Edits to a minibinder against chromosome partition protein Smc

The starting design is a 67-residue minibinder with two helices, and the modelling cannot place it on its target with confidence. That target is the chromosome partition protein Smc from Planctomycetia, and the sequence used may cover just one domain.

Target sequence: MTSTKYSISAASRITGKSRATIARHLKASKLSFELDNEGNKQIDASELMRVYGDACDFLLEERRGKGSDTQRSETSPSPNDAALDAVREQLIDQYKAQVEHLQQALEKAQDGQNRVTLLLEQKSSEPNDWQTSLDAMGKSIANQTEAQIKELRDGHDREIKQLKRALHQERSKSLWQKLIGR

Starting design: QSPAERKRRRKETLLAYIKAKLILLKHINKALKNPKKATKKDRKEAIRALRNYRKAQRDHLEAQKEV

Structure prediction before any mutation:
């Protein structure tokens, strides 16, 4: 059953506004509240919808049920802020894909690690089997390590490229300011 | 956690994971080079390196989930 009343913390998660923002609106009587049995402030869902409108995501709060990241939203984002948010979302999606790939590699590596652990802690029943497992694990770890070093280097190269672009952009602004006389 | 702290944590755990992998690889290569000569001490050190590797792997995976 979906709740119709929310704490200040839940209201913050639903609307994307900070708790301080919601507290200010409660003090200004812009947002109405009720007290529960314990004296805590409760805010009706209809009040959140009236004041904050489309920013409200009651489905997200219902599905969280537990602690998860609270996202702040800007009330009047500039076009530059929207572009930066789109870049951040693309980077987050890229990292999520990398995490999924690493999780699959981890499951395969854990199977090999379990066999190596058994070989190192007790005698194996077949000598060729433990040598093959150990060699396969060593090759897998070496490949993973090289790939992760490459990813680290490529990440640094991307950061440097972004910094060079920002520097070039600021130099272009300075040249224009000189030409205009500002 | 701030975005800067999350980025620093991910990099820190990645470096620790890479270091743990290199240490474990050293012990794997030693065991492959002379499998008959492994001492009880050598086995204990390899098992510790494997456990440290598993810890560093979990720590890095957890750091990557915090997006």
């Amino acid at each position: 059953m979906t709740s119709t009343k929310y704490s200040i913390s839940a209201a913050s998660r639903i609307t994307g506004k900070s708790r301080a923002t919601i507290a200010r609106h409660l003090k200004a009587s812009k947002l109405s509240f009720e007290l529960d049995n314990e004296g805590n402030k409760q805010i009706d869902a209809s009040e959140l919808m009236r004041v904050y409108g489309d920013a409200c995501d009651f489905l997200l709060e219902e599905r969280r049920g537990k602690g998860s990241d609270t996202q702040r939203s800007e009330t009047s984002p500039s076009p530059n802020d929207a572009a930066l948010d789109a870049v951040r979302e693309q980077l987050i999606d890229q990292y999520k894909a990398q995490v999924e790939h690493l999780q699959q590699a981890l499951e395969k590596a854990q199977d090999g690690q379990n066999r190596v652990t058994l070989l190192l802690e007790q005698k194996s029943s077949e000598p060729n089997d433990w040598q093959t497992s150990l060699d396969a694990m060593g090759k897998s770890i070496a490949n993973q390590t090289e790939a992760q070093i490459k990813e680290l280097r490529d990440g640094h190269d991307r950061e440097i490229k972004q910094l060079k672009r920002a520097l070039h952009q600021e130099r272009s602004k300075s040249l224009w300011q000189k030409l205009i006389g500002r | 956690q701030s975005p800067a702290e999350r980025k620093r944590r991910r990099k820190e755990t990645l470096l620790a994971y890479i270091k743990a992998k290199l240490i474990l690889l050293k012990h794997i290569n030693k065991a492959l080079k002379n499998p008959k000569k492994a001492t009880k001490k050598d086995r204990k050190e390899a098992i510790r390196a494997l456990r440290n590797y598993r810890k560093a792997q979990r720590d890095h995976l957890e750091a990557q989930k915090e997006v």

Every structure and outcome here comes from computation, and none from measurement. Each step applies one or more edits to the template, meaning the best design so far, and ranks the variant against it. The starting design is the first template, and edits always refer to binder positions.

1. Variant Q64I/V67P is annotated as preserving predicted affinity. Near the binder's C-terminus, polar Gln64 in the second helix becomes a hydrophobic isoleucine, and the terminal Val67 becomes a conformationally restricted proline. Neither design settles into a reliable position on the target, so there are no contacts to compare. The starting design remains the template.

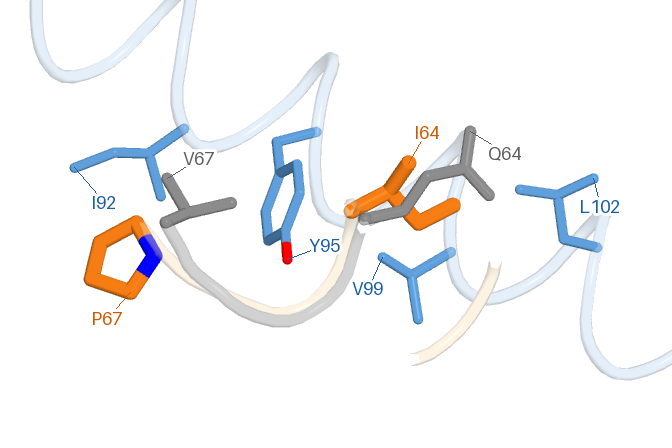
The Q64I/V67P edits with target Ile92, Tyr95, Val99 and Leu102, showing old side chains in gray, new ones in orange and target residues in blue. These views use one predicted model apiece and draw its polar contacts as dashes; a bond that most other predictions lack is treated as absent in the text.

2. The predicted effect of Y17E on target engagement is an improvement over the template. Replacing Tyr17 in the binder's first helix with glutamate trades a bulky aromatic ring for a smaller, negatively charged side chain, and the complex can now be modelled with confidence. Glu17 only grazes target Gln148. A carboxylate may suit this polar patch better than a ring does, though so light a contact does not fully explain the gain. Y17E is carried forward.

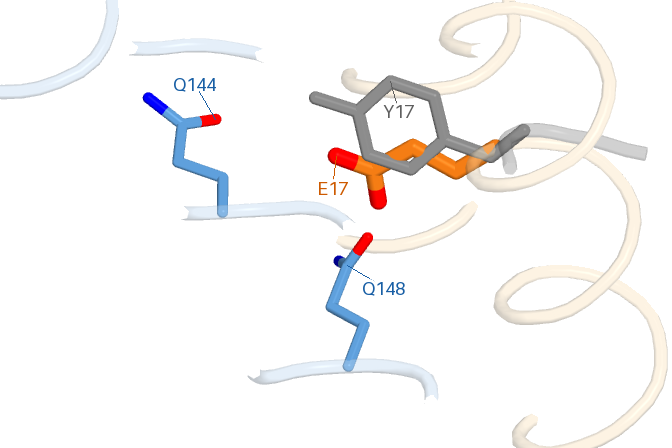
The Y17E edit beside target Gln144 and Gln148.

3. With L14E/I28H in place, binding is predicted to be far weaker than for the template. In the template's first helix, Leu14 rests against target Gln148, and Ile28 against target Leu134 and Gly138. The variant loses any dependable placement. Glycine has no side chain and leaves a hollow on a helix that an aliphatic group can fill, so the more polar histidine may fit poorly there, while glutamate puts a charge where leucine provided packing. Either edit or both could be responsible, and neither is kept.

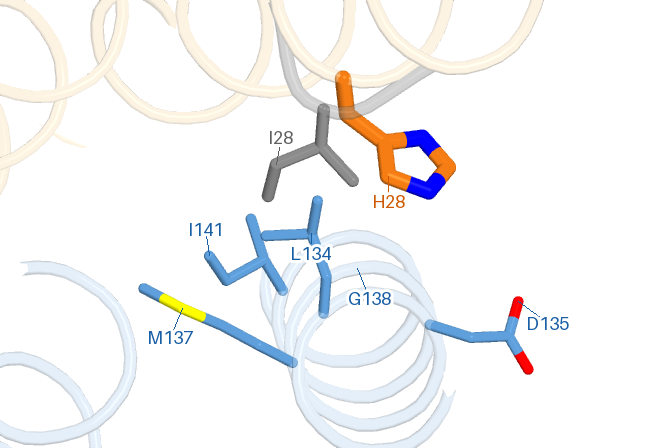
The I28H edit, overlaid on the template's pose, with target Leu134, Asp135, Met137, Gly138 and Ile141.

4. Variant I18K is annotated as sharply lowering predicted affinity. Binder Ile18, in the first helix, lies against target Gln148 and Ile149, whereas the lysine variant cannot be positioned reliably. The likely cost is that a compact hydrophobic contact gives way to a flexible, charged side chain that is hard to bury without a partner. The template keeps Ile18.

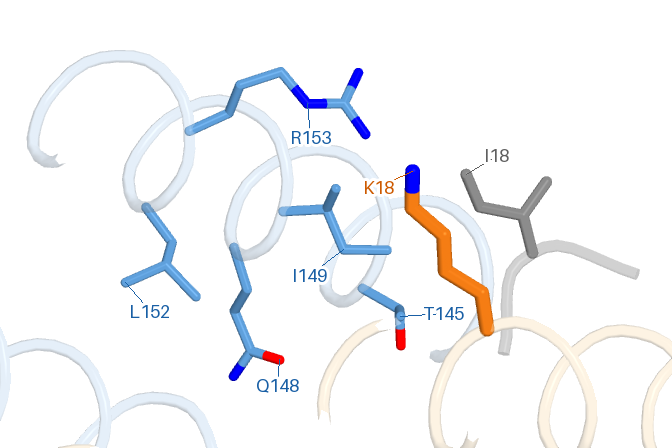
The I18K edit among target Thr145, Gln148, Ile149, Leu152 and Arg153.

5. The computed effect of R54Q on target engagement is a large improvement over the template. Arg54, in the binder's second helix, packs against target Gln113 and hydrogen-bonds to both Gln113 and Asn114. Gln54 keeps these interactions and adds packing and a backbone hydrogen bond with target Gln110. Farther along the helix, binder Gln57 gains a hydrogen bond to target Gln110, binder Leu61 meets target Gln103, and binder Lys65 forms a backbone hydrogen bond with target Tyr95. In the first helix, Leu14 and Leu15 lose contact with target Gln148 and Leu152, respectively. The shorter, neutral amide plausibly lets the second helix settle closer to this glutamine-rich stretch. R54Q joins Y17E in the template.

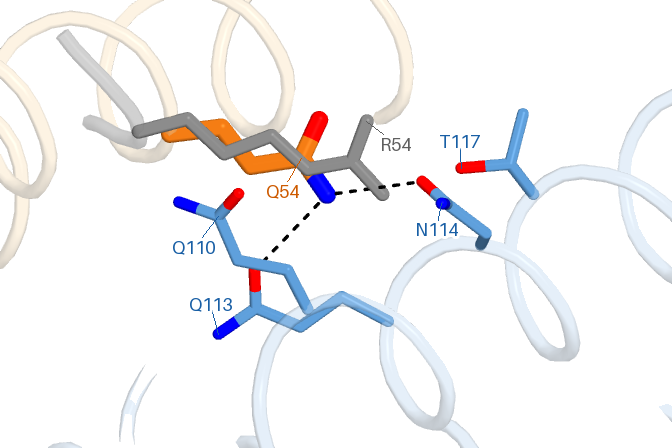
The R54Q edit with target Gln110, Gln113, Asn114 and Thr117.

6. With K21A/A31L in place, modelled binding is stronger than for the template. Both positions lie in the binder's first helix. Lys21 contacts target Ile141 and hydrogen-bonds to target Gln144 and Gln148, while the small Ala21 sits against target Thr145 instead. Ala31 scarcely reaches target Trp130 and Leu134, but Leu31 packs against both. Elsewhere, binder Arg10 gains a hydrogen bond to target Tyr95, and binder Lys11 and Leu14 gain packing with target His156 and Gln148. Binder Leu22, Leu24 and Gln54 lose packing with target Thr145, Ile141 and Gln113, respectively. Better coverage of the hydrophobic patch and less crowding at position 21 may both help, but this step cannot separate them. Both edits enter the template.

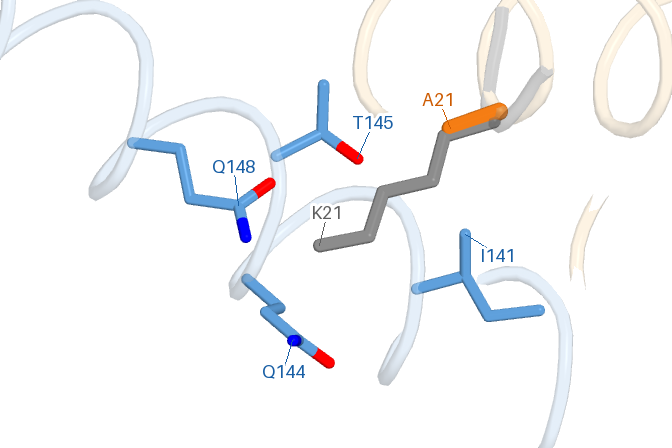
The K21A edit with target Ile141, Gln144, Thr145 and Gln148.

7. The predicted effect of Q57R is reduced target engagement relative to the template. Gln57, in the binder's second helix, leans on target Leu106 and hydrogen-bonds to target Gln110. Arg57 makes only glancing contact with target Leu106, Gln144 and Gln148. Binder Gln54 also loses its packing and backbone hydrogen bond with target Gln110, and the bond from binder Arg10 to target Tyr95 disappears. The longer, charged side chain seems to unsettle the polar network around Gln110, echoing the preference for glutamine at position 54. Gln57 stays.

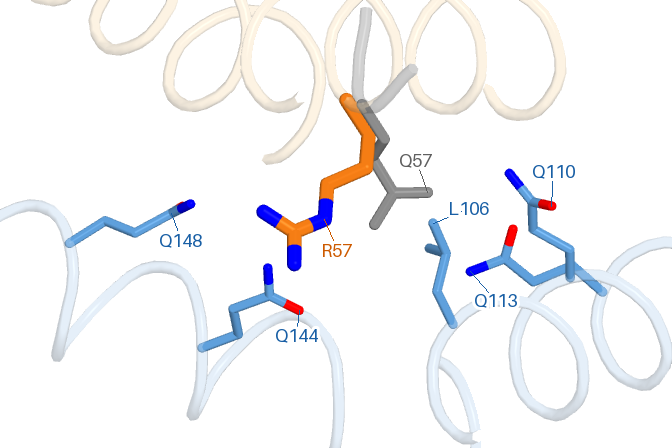
The Q57R edit with target Leu106, Gln110, Gln113, Gln144 and Gln148.

8. Variant L32M is annotated as affinity-preserving in the prediction. At the end of the binder's first helix, Leu32 and Met32 each nestle against target Gln131, Leu134 and Asp135. Methionine is hydrophobic and close to leucine in size, which probably lets it cover the same surface. The template is unchanged.

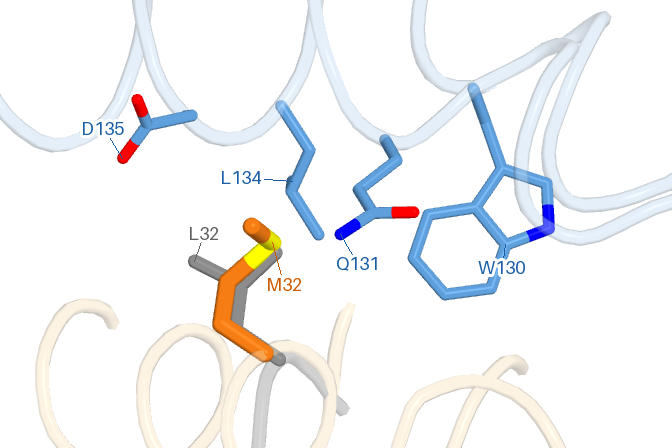
The L32M edit beside target Trp130, Gln131, Leu134 and Asp135.

9. With L22K/Q64L in place, expected binding is about the same as for the template. Leu22, in the binder's first helix, has no consistent target partner, and Lys22 merely brushes target Ile149. In the second helix, position 64 keeps its backbone hydrogen bond with target Tyr95, a bond that evidently does not need the glutamine side chain. Packing is lost between binder Lys11 and target His156 and between binder Lys65 and target Val99, with no clear net cost. Neither edit is adopted.

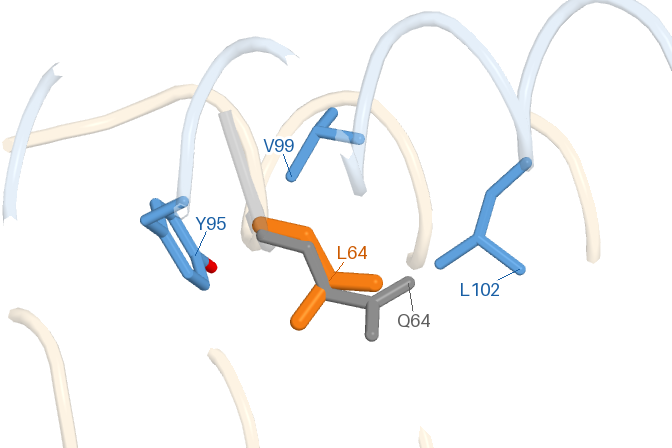
The Q64L edit near target Tyr95, Val99 and Leu102.

10. Variant I18Q/R43I is annotated as lowering predicted affinity. Binder Ile18 contacts target Thr145, Gln148 and Ile149 in the current template, and Gln18 retains the polar partners but loses Ile149. In the second helix, Arg43 and Ile43 both rest on target Leu120. The variant also loses the hydrogen bond from binder Arg10 to target Tyr95, along with the packing of binder Lys11 and Pro35 against target His156 and Pro127. Taken with I18K, this suggests that position 18 prefers a hydrophobic side chain, although R43I may share the cost. Both edits are dropped.

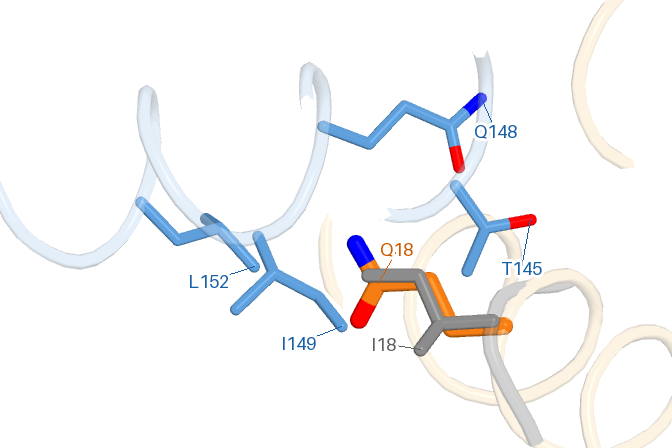
The I18Q edit with target Thr145, Gln148, Ile149 and Leu152.

11. The computed effect of K36Y leaves target engagement comparable to the template's. Lys36, in the loop between the binder's helices, hardly meets target Pro127. Tyr36 packs against it, as aromatic rings often do with proline, but binder Ala38 loses its contact with target Trp130. The gain and loss may offset each other, and Lys36 is retained.

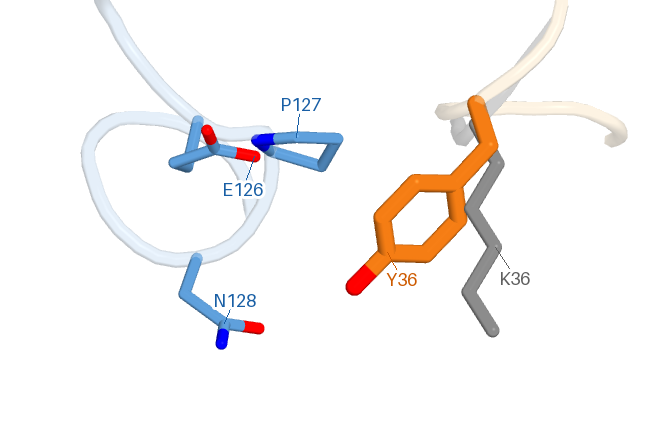
The K36Y edit beside target Glu126, Pro127 and Asn128.

12. With L32E in place, predicted binding is much weaker than for the template. Binder Leu32 covers target Gln131, Leu134 and Asp135, but the glutamate variant yields no trustworthy arrangement of the complex. In the template's pose, its carboxylate would sit beside hydrophobic Leu134 and negatively charged Asp135. Charge burial and repulsion could therefore explain why glutamate is costly where methionine is tolerated. Leu32 stays.

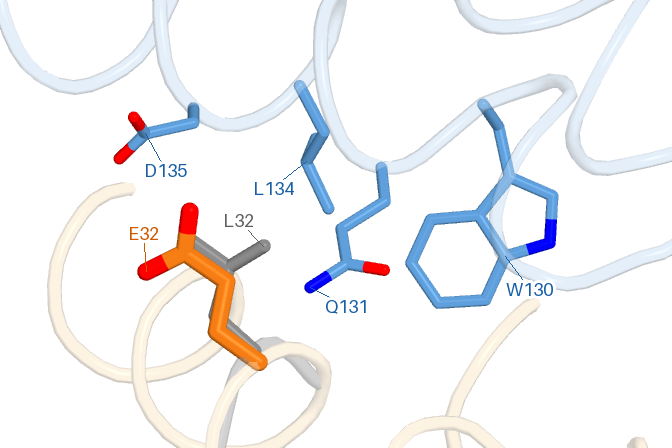
The L32E edit, overlaid on the template's pose, with target Trp130, Gln131, Leu134 and Asp135.

13. Variant A46L is annotated as preserving modelled affinity. Ala46, in the binder's second helix, makes no persistent contact with the target, while the longer Leu46 reaches target Leu134. The contacts do not explain why this added hydrophobic packing brings no clear benefit. The edit is not carried forward.

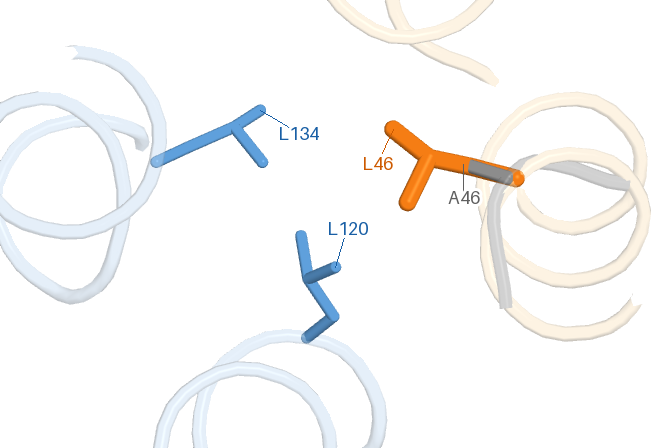
The A46L edit with target Leu120 and Leu134.

14. The predicted effect of L25I is target engagement on a par with the template's. Leu25, in the binder's first helix, lies across target Gly138, Ile141 and Ala142. Its isomer isoleucine branches closer to the backbone and loses Gly138 while keeping Ile141 and Ala142. The remaining nonpolar packing appears sufficient. The template keeps Leu25.

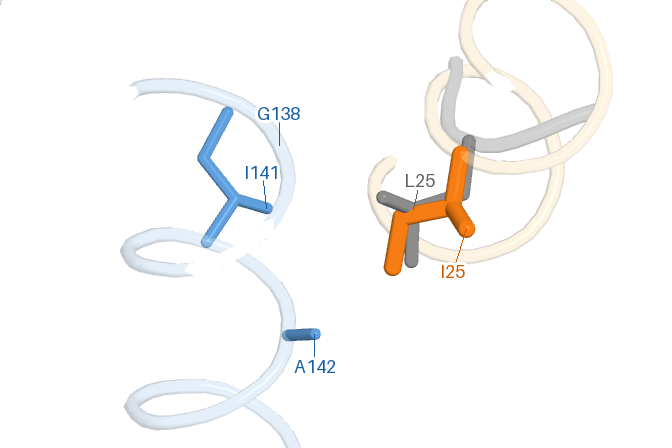
The L25I edit with target Gly138, Ile141 and Ala142.

15. With V67L in place, computed binding is about the same as for the template. The binder's last residue rests against target Tyr95 as either valine or leucine. Both offer an aliphatic surface to the ring, and the extra carbon seems to add little. Val67 remains.

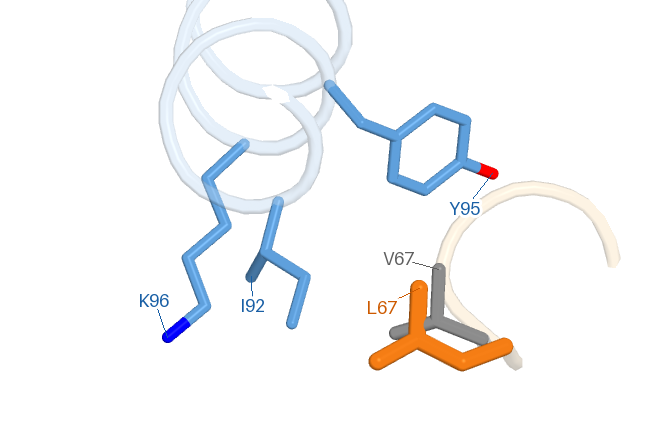
The V67L edit near target Ile92, Tyr95 and Lys96.

16. Variant Y53F/R58T is annotated as preserving predicted affinity. In the binder's second helix, Phe53 contacts target Ile141 as Tyr53 does, suggesting that the ring supplies this packing without help from the hydroxyl. Arg58 hydrogen-bonds to target Gln110, whereas the shorter Thr58 only skims target Leu106 and Gln110. Binder Glu17 gains a hydrogen bond to target Gln144, which may compensate. Neither edit is kept.

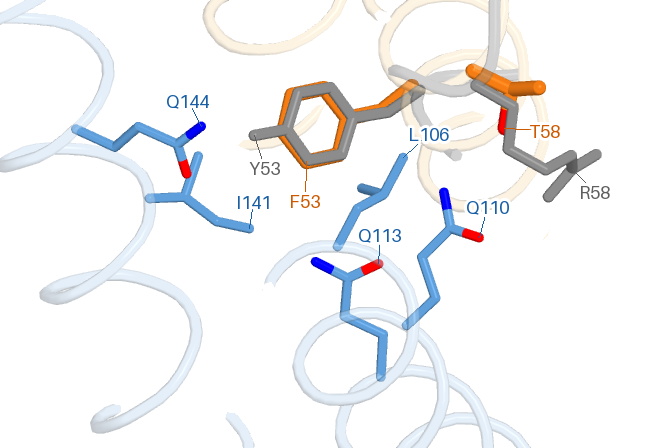
The Y53F/R58T edits with target Leu106, Gln110, Gln113, Ile141 and Gln144.

The best design overall is the template established in step 6, carrying Y17E/K21A/A31L/R54Q. It ranks far above the starting design in predicted binding, and its interface is modelled with confidence.

Final design: QSPAERKRRRKETLLAEIKAALILLKHINKLLKNPKKATKKDRKEAIRALRNYQKAQRDHLEAQKEV

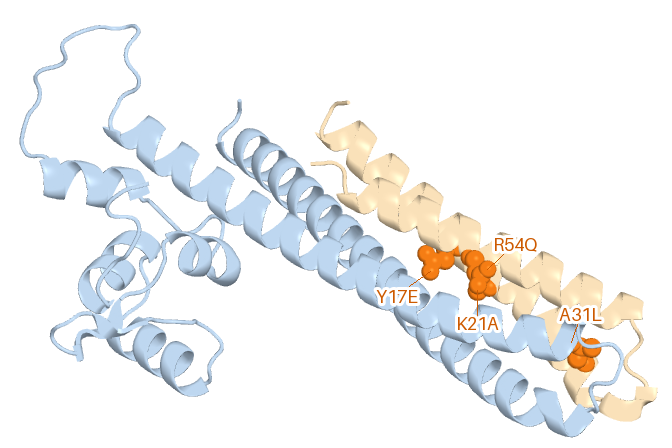
The whole final complex, with the target in pale blue, the binder in pale orange and the Y17E/K21A/A31L/R54Q side chains as orange spheres.

Against this target, the predictions favor a binder whose first helix lays a hydrophobic stripe along the target from Trp130 to Leu152. Binder Leu14, Ile18, Leu25, Ile28 and Leu32 form that stripe, together with a small Ala21 and a larger Leu31, which are favored as a pair. Single edits support a nonpolar side chain most clearly at positions 18 and 32. Polar contacts accompany the stripe: binder Glu17, preferred over tyrosine, hydrogen-bonds to target Gln148 in the final model, and binder Lys7, which no edit tests, forms a salt bridge with target Glu159.

On the binder's second helix, the predictions favor neutral amides at positions 54 and 57, where glutamines build a hydrogen-bond network with target Gln110, Gln113 and Asn114. Nonpolar packing surrounds that network in the model, with binder Ile47, Leu50, Tyr53 and Leu61 meeting target Leu120, Met137, Ile141 and Leu106, respectively.

The changes to avoid, by these predictions, are arginine at binder positions 54 and 57 and charged residues in the hydrophobic stripe, especially lysine at 18 or glutamate at 32. Neutral polar replacements in the stripe also look unfavorable, though they appear only alongside other edits. Similar hydrophobic side chains are tolerated at 25, 32 and 67, while added packing at 36 or 46 brings no clear predicted gain.